Scientist: The target is a DinB-like domain-containing protein from Chloroflexota.

Target sequence: MPDVSRQYSSPDRYLLKTLRELAHQIEGLVMELDAPTLRWRPAADQWCALEIVGFLRESEREDLAAVQAMIARDGAPLAERRAQHAPAEHDFRRNHVEALLWDFADLRERLVWALRAAGESWQHRGLHPYRGDVTLQQWVREINERDLEAMWQLHRLHEQAAARDPRTPARSQAERAPQRR

Starting minibinder: MSLDFDDDDSDDFAFFMLSQLADDLVDSRSKPSHRHFGGSSSFDSGEEFVKFLAKVAVRLVPKLLEDDDDD

Predicted structure:
């Protein structure tokens, strides 16, 4: 098995394709939810879909800034990620989901463009206050991992919403019953 | 058969990269996360999570291997 870590251009290409494809799949998962479900928290300590998307937008903003800093300067100082606190600090349930998704998509495109233009800067590292040296590639892998985790939570929201109203498919069939002749 | 940079090598790299992302994510679930720290006592099956990742990989790999590089 070839050591993928030794050839940054090949693994970086797949990381970039993954970034674009996962963002599209997230948008699809969110847009498949109806408006009441977008604002629904399945439990007191679980985010609704609008809060997940708000987190994604803020997380993408943070990570774009970090990636740009690492591209511009090897050894750039990094900060702890703080976007996980955003849903407690801002009520994303009052936002329009399309606006949040538009912002997320725009930031994702800027991120992908910056990474496509990075060239030899892919070898750069950032200096994290607690993790020490972190490579740009590792930081980008973490963005993809966050995307997968968000997709998992959105997937669970779809299941939780269906379980909340298990009689909906039967009622929908009854509403379509043919007219009596 | 040209194996230096043909499609077989590309498929191996794509599958390997996705496997690494999945393994890292499975390992990271033993760490604090907003879902894990949500205070929920509801059951969260690691098997369901792994099955989900497999479904994502099945849809994702063909997209990664497409030759539409018109970005």

All structures and binding effects here are computed, not measured.

Tell me whether the binder gains or loses predicted affinity with Q20N, L21N and R29H in its first helix.

Colleague: It loses a great deal of predicted affinity. In the parent, the best design so far, Leu21 rests against target Arg141 and Asn144, while Gln20 and Arg29 only graze the target. The variant has no reliable pose, and losing leucine's nonpolar surface may contribute.

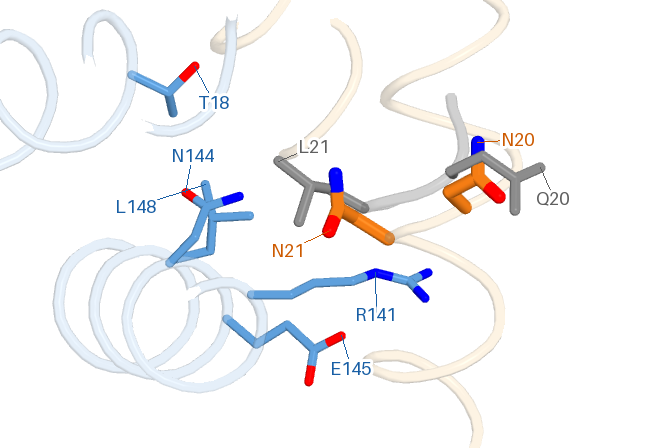
L21N and Q20N near target Arg141 and Asn144, with old side chains gray, new ones orange and target residues blue. Here and below, any dashes link polar atoms that lie close in one sampled model; some don't hold up in repeat predictions, and the text doesn't count them.

Scientist: Are A14V and L60K, one in each helix, expected to enhance or reduce affinity?

Colleague: They are expected to reduce it sharply. The parent's Ala14 lies against target Tyr14, and Leu60 against target Glu21. Lysine might seem to suit a glutamate, but no dependable pose emerges, perhaps because that spot needs hydrophobic packing.

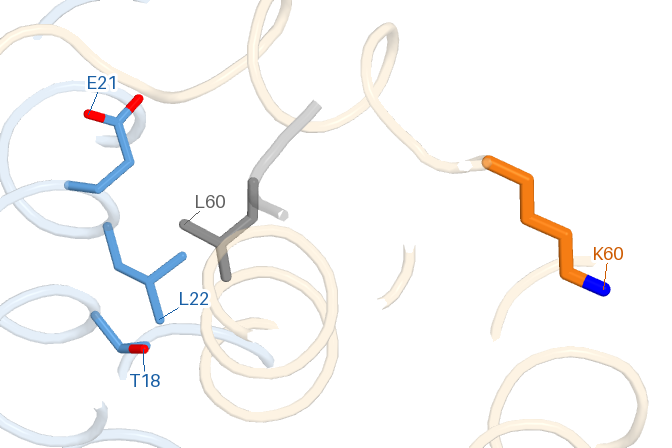
L60K laid onto the parent's pose, beside target Thr18, Glu21 and Leu22.

Scientist: What do F49I, V56H and K63H in the second helix do to predicted affinity?

Colleague: They lower it greatly. The original residues contact target Trp152, Met151 and Glu21, respectively. The variant's placement is uncertain, but removing an aromatic ring and putting polar histidine beside methionine could both hurt.

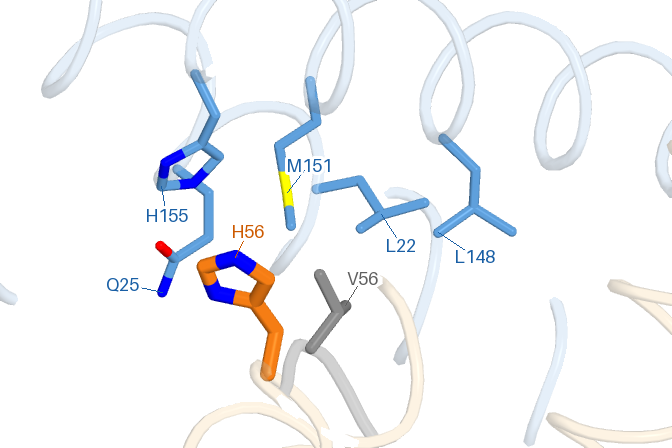
V56H near target Leu22, Leu148 and Met151.

Scientist: Categorise D24A in the first helix with D44E in the loop: enhancing, reducing or neutral?

Colleague: Affinity-reducing, by prediction. Binder Asp24 and Asp44 form salt bridges with target Arg141 and Arg156, and neither replacement keeps its bridge. The pose shifts, and binder Leu21 and Leu25 lose some packing. These losses apparently outweigh relieving the repulsion between Asp24 and target Glu145.

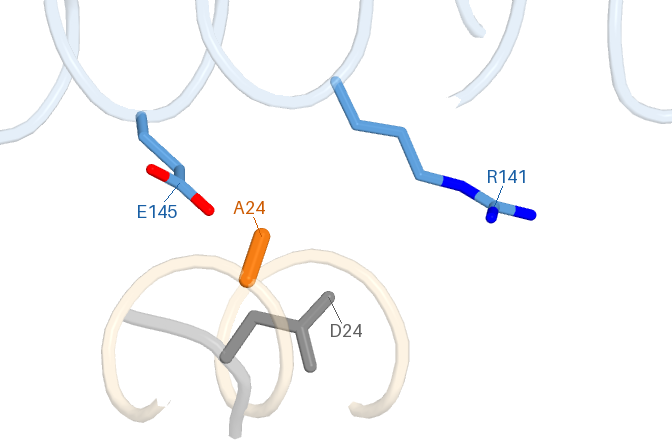
D24A beside target Arg141 and Glu145.

Scientist: What do E48F and V56A in the second helix do to binding?

Colleague: They are predicted to weaken it severely, leaving no trustworthy pose. The parent's Glu48 only brushes target Trp152, while Val56 sits against target Met151. Alanine may be too small to maintain that hydrophobic contact.

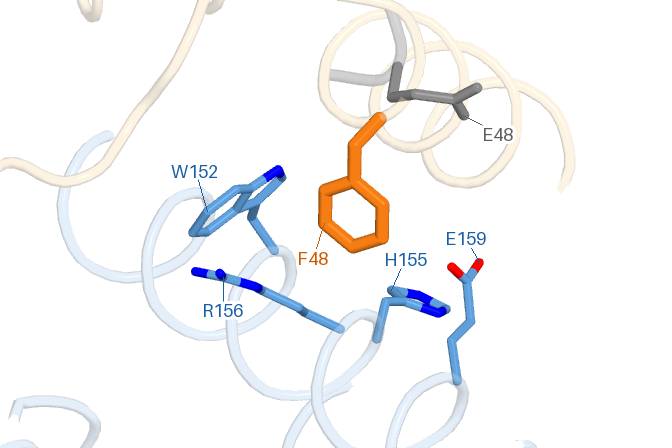
E48F near target Trp152, His155, Arg156 and Glu159.

Scientist: Does the variant with L21Q and L25K in the first helix gain or lose affinity?

Colleague: It loses heavily in the prediction, and its position is unresolved. The parent's Leu21 covers target Arg141 and Asn144, and Leu25 covers target Glu145 and Leu148. Despite its polar groups, this surface seems to prefer nonpolar partners.

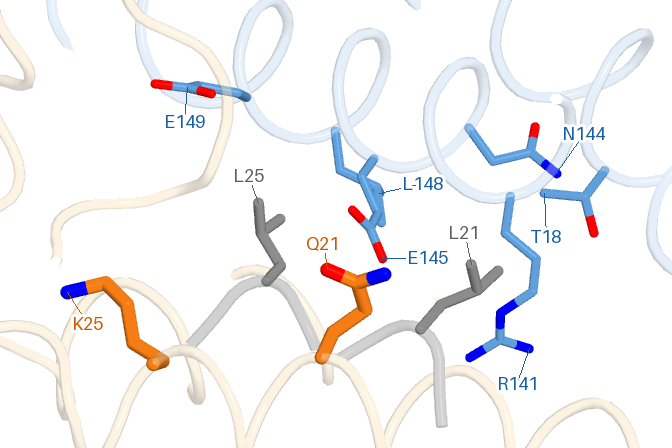
L21Q and L25K laid onto the parent's pose, near target Arg141, Asn144, Glu145 and Leu148.

Scientist: Is D24A expected to be enhancing or reducing when paired with E48Q in the second helix?

Colleague: The pair is expected to reduce affinity, with no reliable pose. Alanine cannot make Asp24's salt bridge to target Arg141, while Glu48 has little contact to lose. Both designs containing D24A fall behind, though neither isolates it.

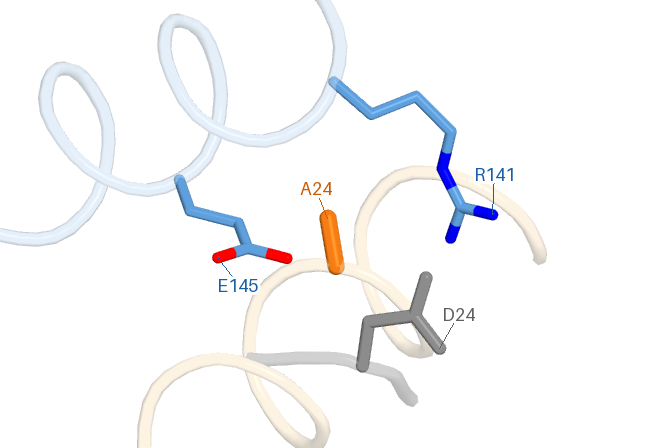
D24A next to target Arg141 and Glu145.

Scientist: What do A14Q in the first helix and E48P and R59G in the second do to affinity?

Colleague: They lower predicted affinity and leave the pose uncertain. Glycine cannot make Arg59's hydrogen bond to target Gln25, and glutamine puts a polar group where Ala14 meets target Tyr14. Proline and glycine may also destabilise the second helix.

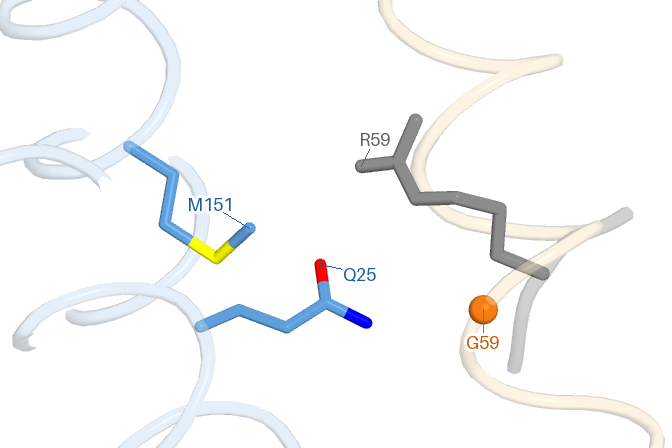
R59G near target Gln25 and Met151.

Scientist: How would you categorise L53D in the second helix with D71G at the tail's end?

Colleague: Strongly affinity-reducing, as modelled, with no dependable pose. The parent's Leu53 contacts target Leu148, and Asp71 pairs with target Arg20. Burying a charge against leucine is probably costly, and glycine cannot replace that side-chain salt bridge.

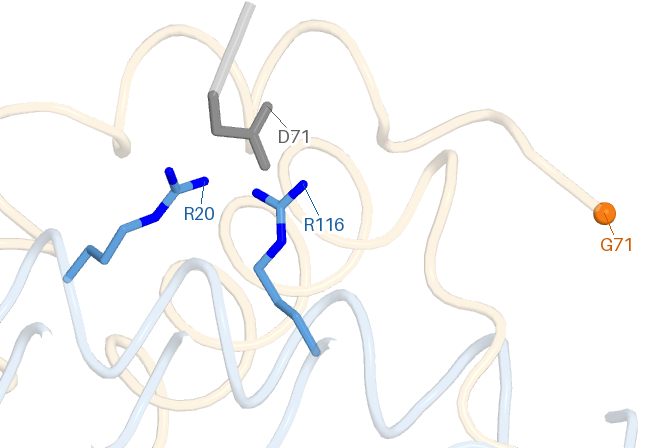
D71G laid onto the parent's pose, near target Arg20 and Arg116.

Scientist: What do F13T in the first helix and E48R in the second do to binding?

Colleague: They strengthen predicted binding, and this design becomes the parent. Thr13 keeps phenylalanine's contact with target Tyr14. Arg48 lies against target Trp152, which glutamate only skims, and forms a salt bridge with target Glu159. That long, positive side chain plausibly helps, although the substitutions are not separated.

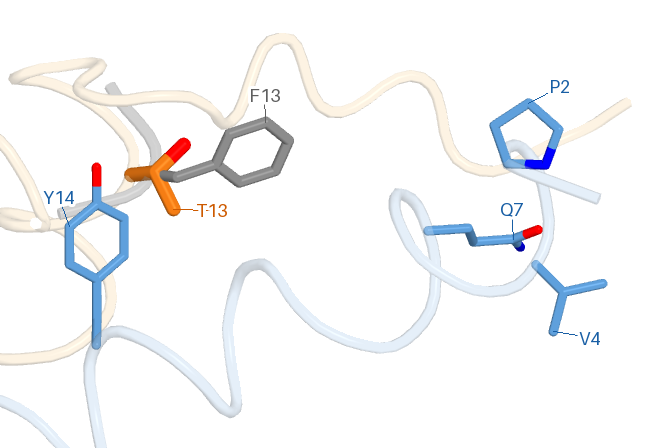
F13T near target Pro2, Val4, Gln7 and Tyr14.

Scientist: Tell me whether affinity rises or falls with R29A in the first helix and H36D and G39N in the loop.

Colleague: It is predicted to fall. Ala29 loses this parent's salt bridge from Arg29 to target Glu149. Asp36, like histidine, makes only glancing contacts. Asn39 keeps a hydrogen bond to target Asp45's backbone and adds packing through to Trp47. However, the pose shifts and binder Ala14, Leu21 and Leu25 lose contacts, which may outweigh that gain.

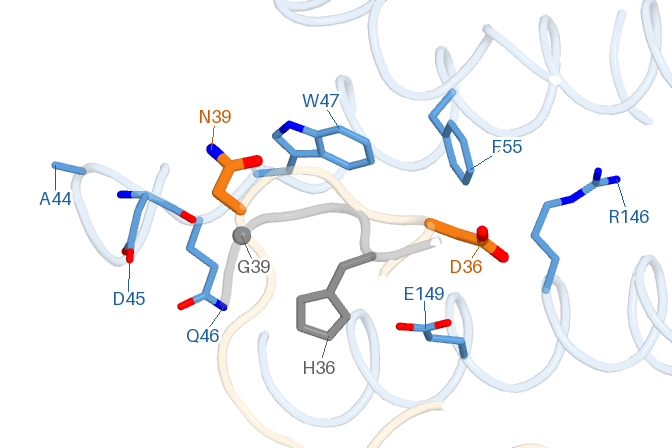
G39N and H36D near target Asp45, Gln46, Trp47 and Phe55.

Scientist: Are M17V, L21I and S28R in the first helix expected to enhance or reduce affinity?

Colleague: They are expected to enhance it, and all carry forward. Val17 keeps methionine's contacts with target Tyr14 and Leu15 and adds Pro11. Ile21 preserves leucine's packing and reaches target Leu15, staying hydrophobic where asparagine and glutamine do not. Arg28 forms a salt bridge with target Glu145, whereas serine has no stable partner. Binder Asp24 loses its bridge to target Arg141, so that bridge appears dispensable here.

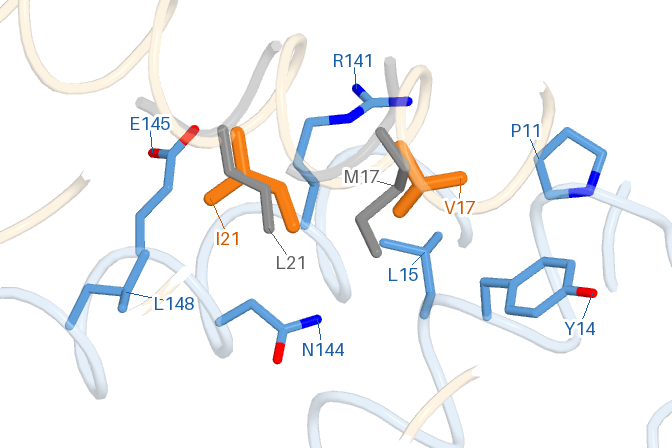
L21I and M17V near target Pro11, Tyr14, Leu15, Arg141 and Asn144.

Scientist: What do D6R near the N-terminus and D44R in the loop do to affinity?

Colleague: They lower predicted affinity sharply. Binder position 6 makes no lasting contact either way. Arg44 loses aspartate's packing against target Trp152, and binder Phe37 and Gly38 lose backbone hydrogen bonds to target Gln153 and Trp47. Perhaps a longer side chain at 44 unsettles the loop, since glutamate also loses contact there.

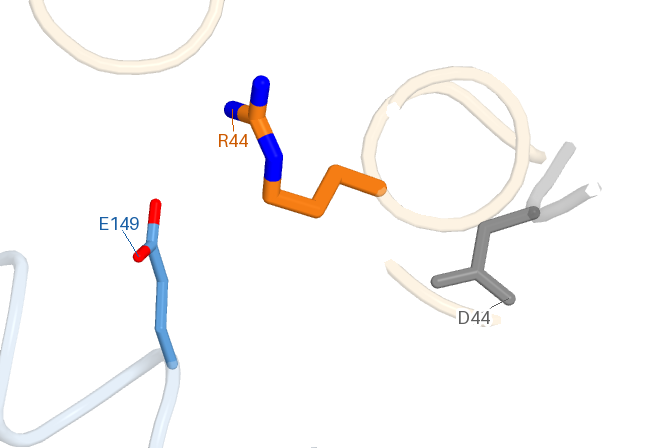
D44R near target Glu149, with the parent laid onto the variant's pose.

Scientist: Categorise A14I in the first helix with A57L in the second.

Colleague: Affinity-enhancing in the prediction, giving a new parent. Ile14 offers target Tyr14 more hydrophobic surface than alanine does, while neither residue at 57 steadily touches the target. Binder Ser10 gains a hydrogen bond to that tyrosine and Phe16 meets target Pro11, though some contacts elsewhere disappear. Better packing may explain the gain, and it suggests that the earlier A14V design suffers more from L60K.

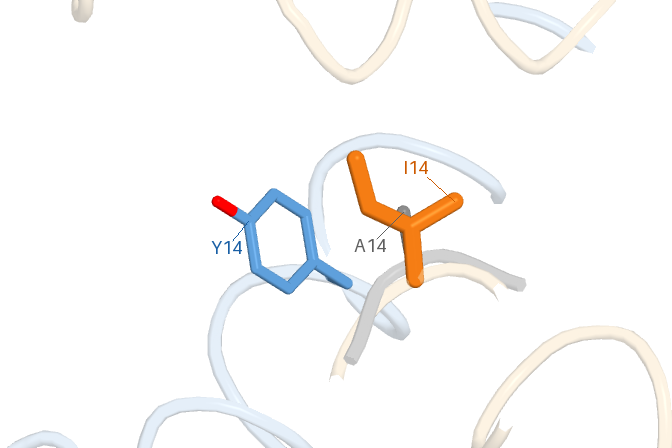
A14I beside target Tyr14.

Scientist: What do S10N in the first helix and D67E in the tail do to binding?

Colleague: Nothing notable; predicted binding holds steady, and the parent stays. Asn10 keeps serine's hydrogen bond to target Tyr14 and adds packing. Glu67 gives up only aspartate's faint contact with target Lys17.

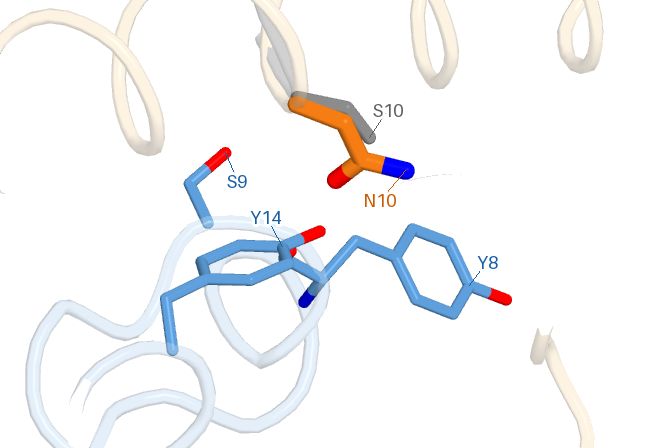
S10N near target Tyr8, Ser9 and Tyr14.

Scientist: Does the binder gain or lose affinity with L18F and L64F, one in each helix?

Colleague: It loses much of its predicted affinity. Leu18 only grazes target Thr18, whereas Phe18 reaches target Leu148. Phe64 extends leucine's packing on target Tyr14 and Lys17 to Thr18 and Glu21. Yet the backbone hydrogen bonds from binder positions 64 and 66 to Lys17 vanish, as does binder Gln20's bond to target Arg141. The bulky rings may displace their neighbours.

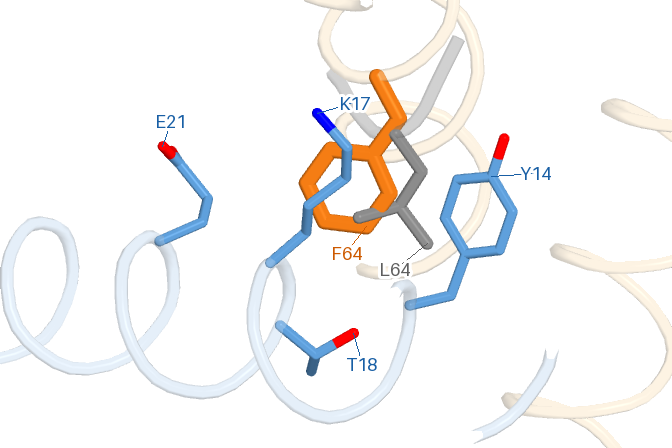
L64F near target Tyr14, Lys17, Thr18 and Glu21.

Scientist: Which design is best overall, and what does this target want?

Colleague: The best carries F13T, A14I, M17V, L21I, S28R, E48R and A57L. It is predicted to bind far better than the start, with a confidently modelled interface.

Final sequence: MSLDFDDDDSDDTIFFVLSQIADDLVDRRSKPSHRHFGGSSSFDSGERFVKFLAKVLVRLVPKLLEDDDDD

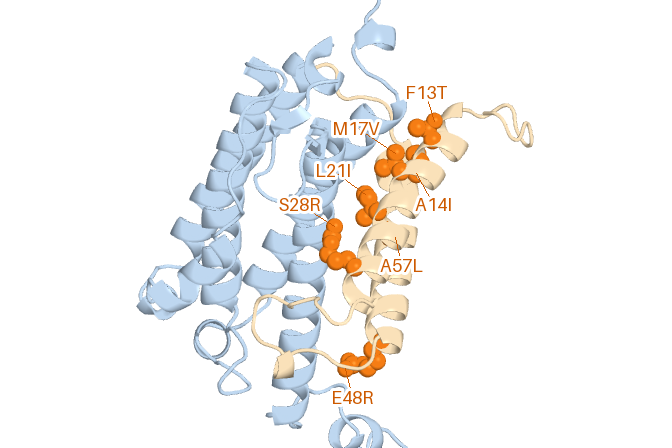
The final complex, with the target pale blue, the binder pale orange and side chains that differ from the start as orange spheres.

The predictions favor hydrophobic packing from both binder helices. In the first, Ile14 and Val17 cover target Tyr14, Ile21 meets target Arg141 and Asn144, and Leu25 meets target Leu148. In the second, aromatic Phe49 and Phe52 cover target Trp152, while aliphatic Leu53, Val56, Leu60 and Leu64 meet target Leu148, Met151, Leu22 and Tyr14, respectively.

Around that core, they favor matched charges: binder Arg28 with target Glu145, Arg48 with Glu159, and the short Asp44 with Arg156. The binder's loop adds Phe37 packing and a Gly38 backbone bond at target Trp47, and binder position 10 accepts serine or asparagine.

They disfavor designs with polar residues at binder positions 21, 25, 53, 56 or 60, alanine at 24 or 56, longer side chains at 44, or phenylalanines at both 18 and 64. Because substitutions always come in groups, each single-position preference remains an inference.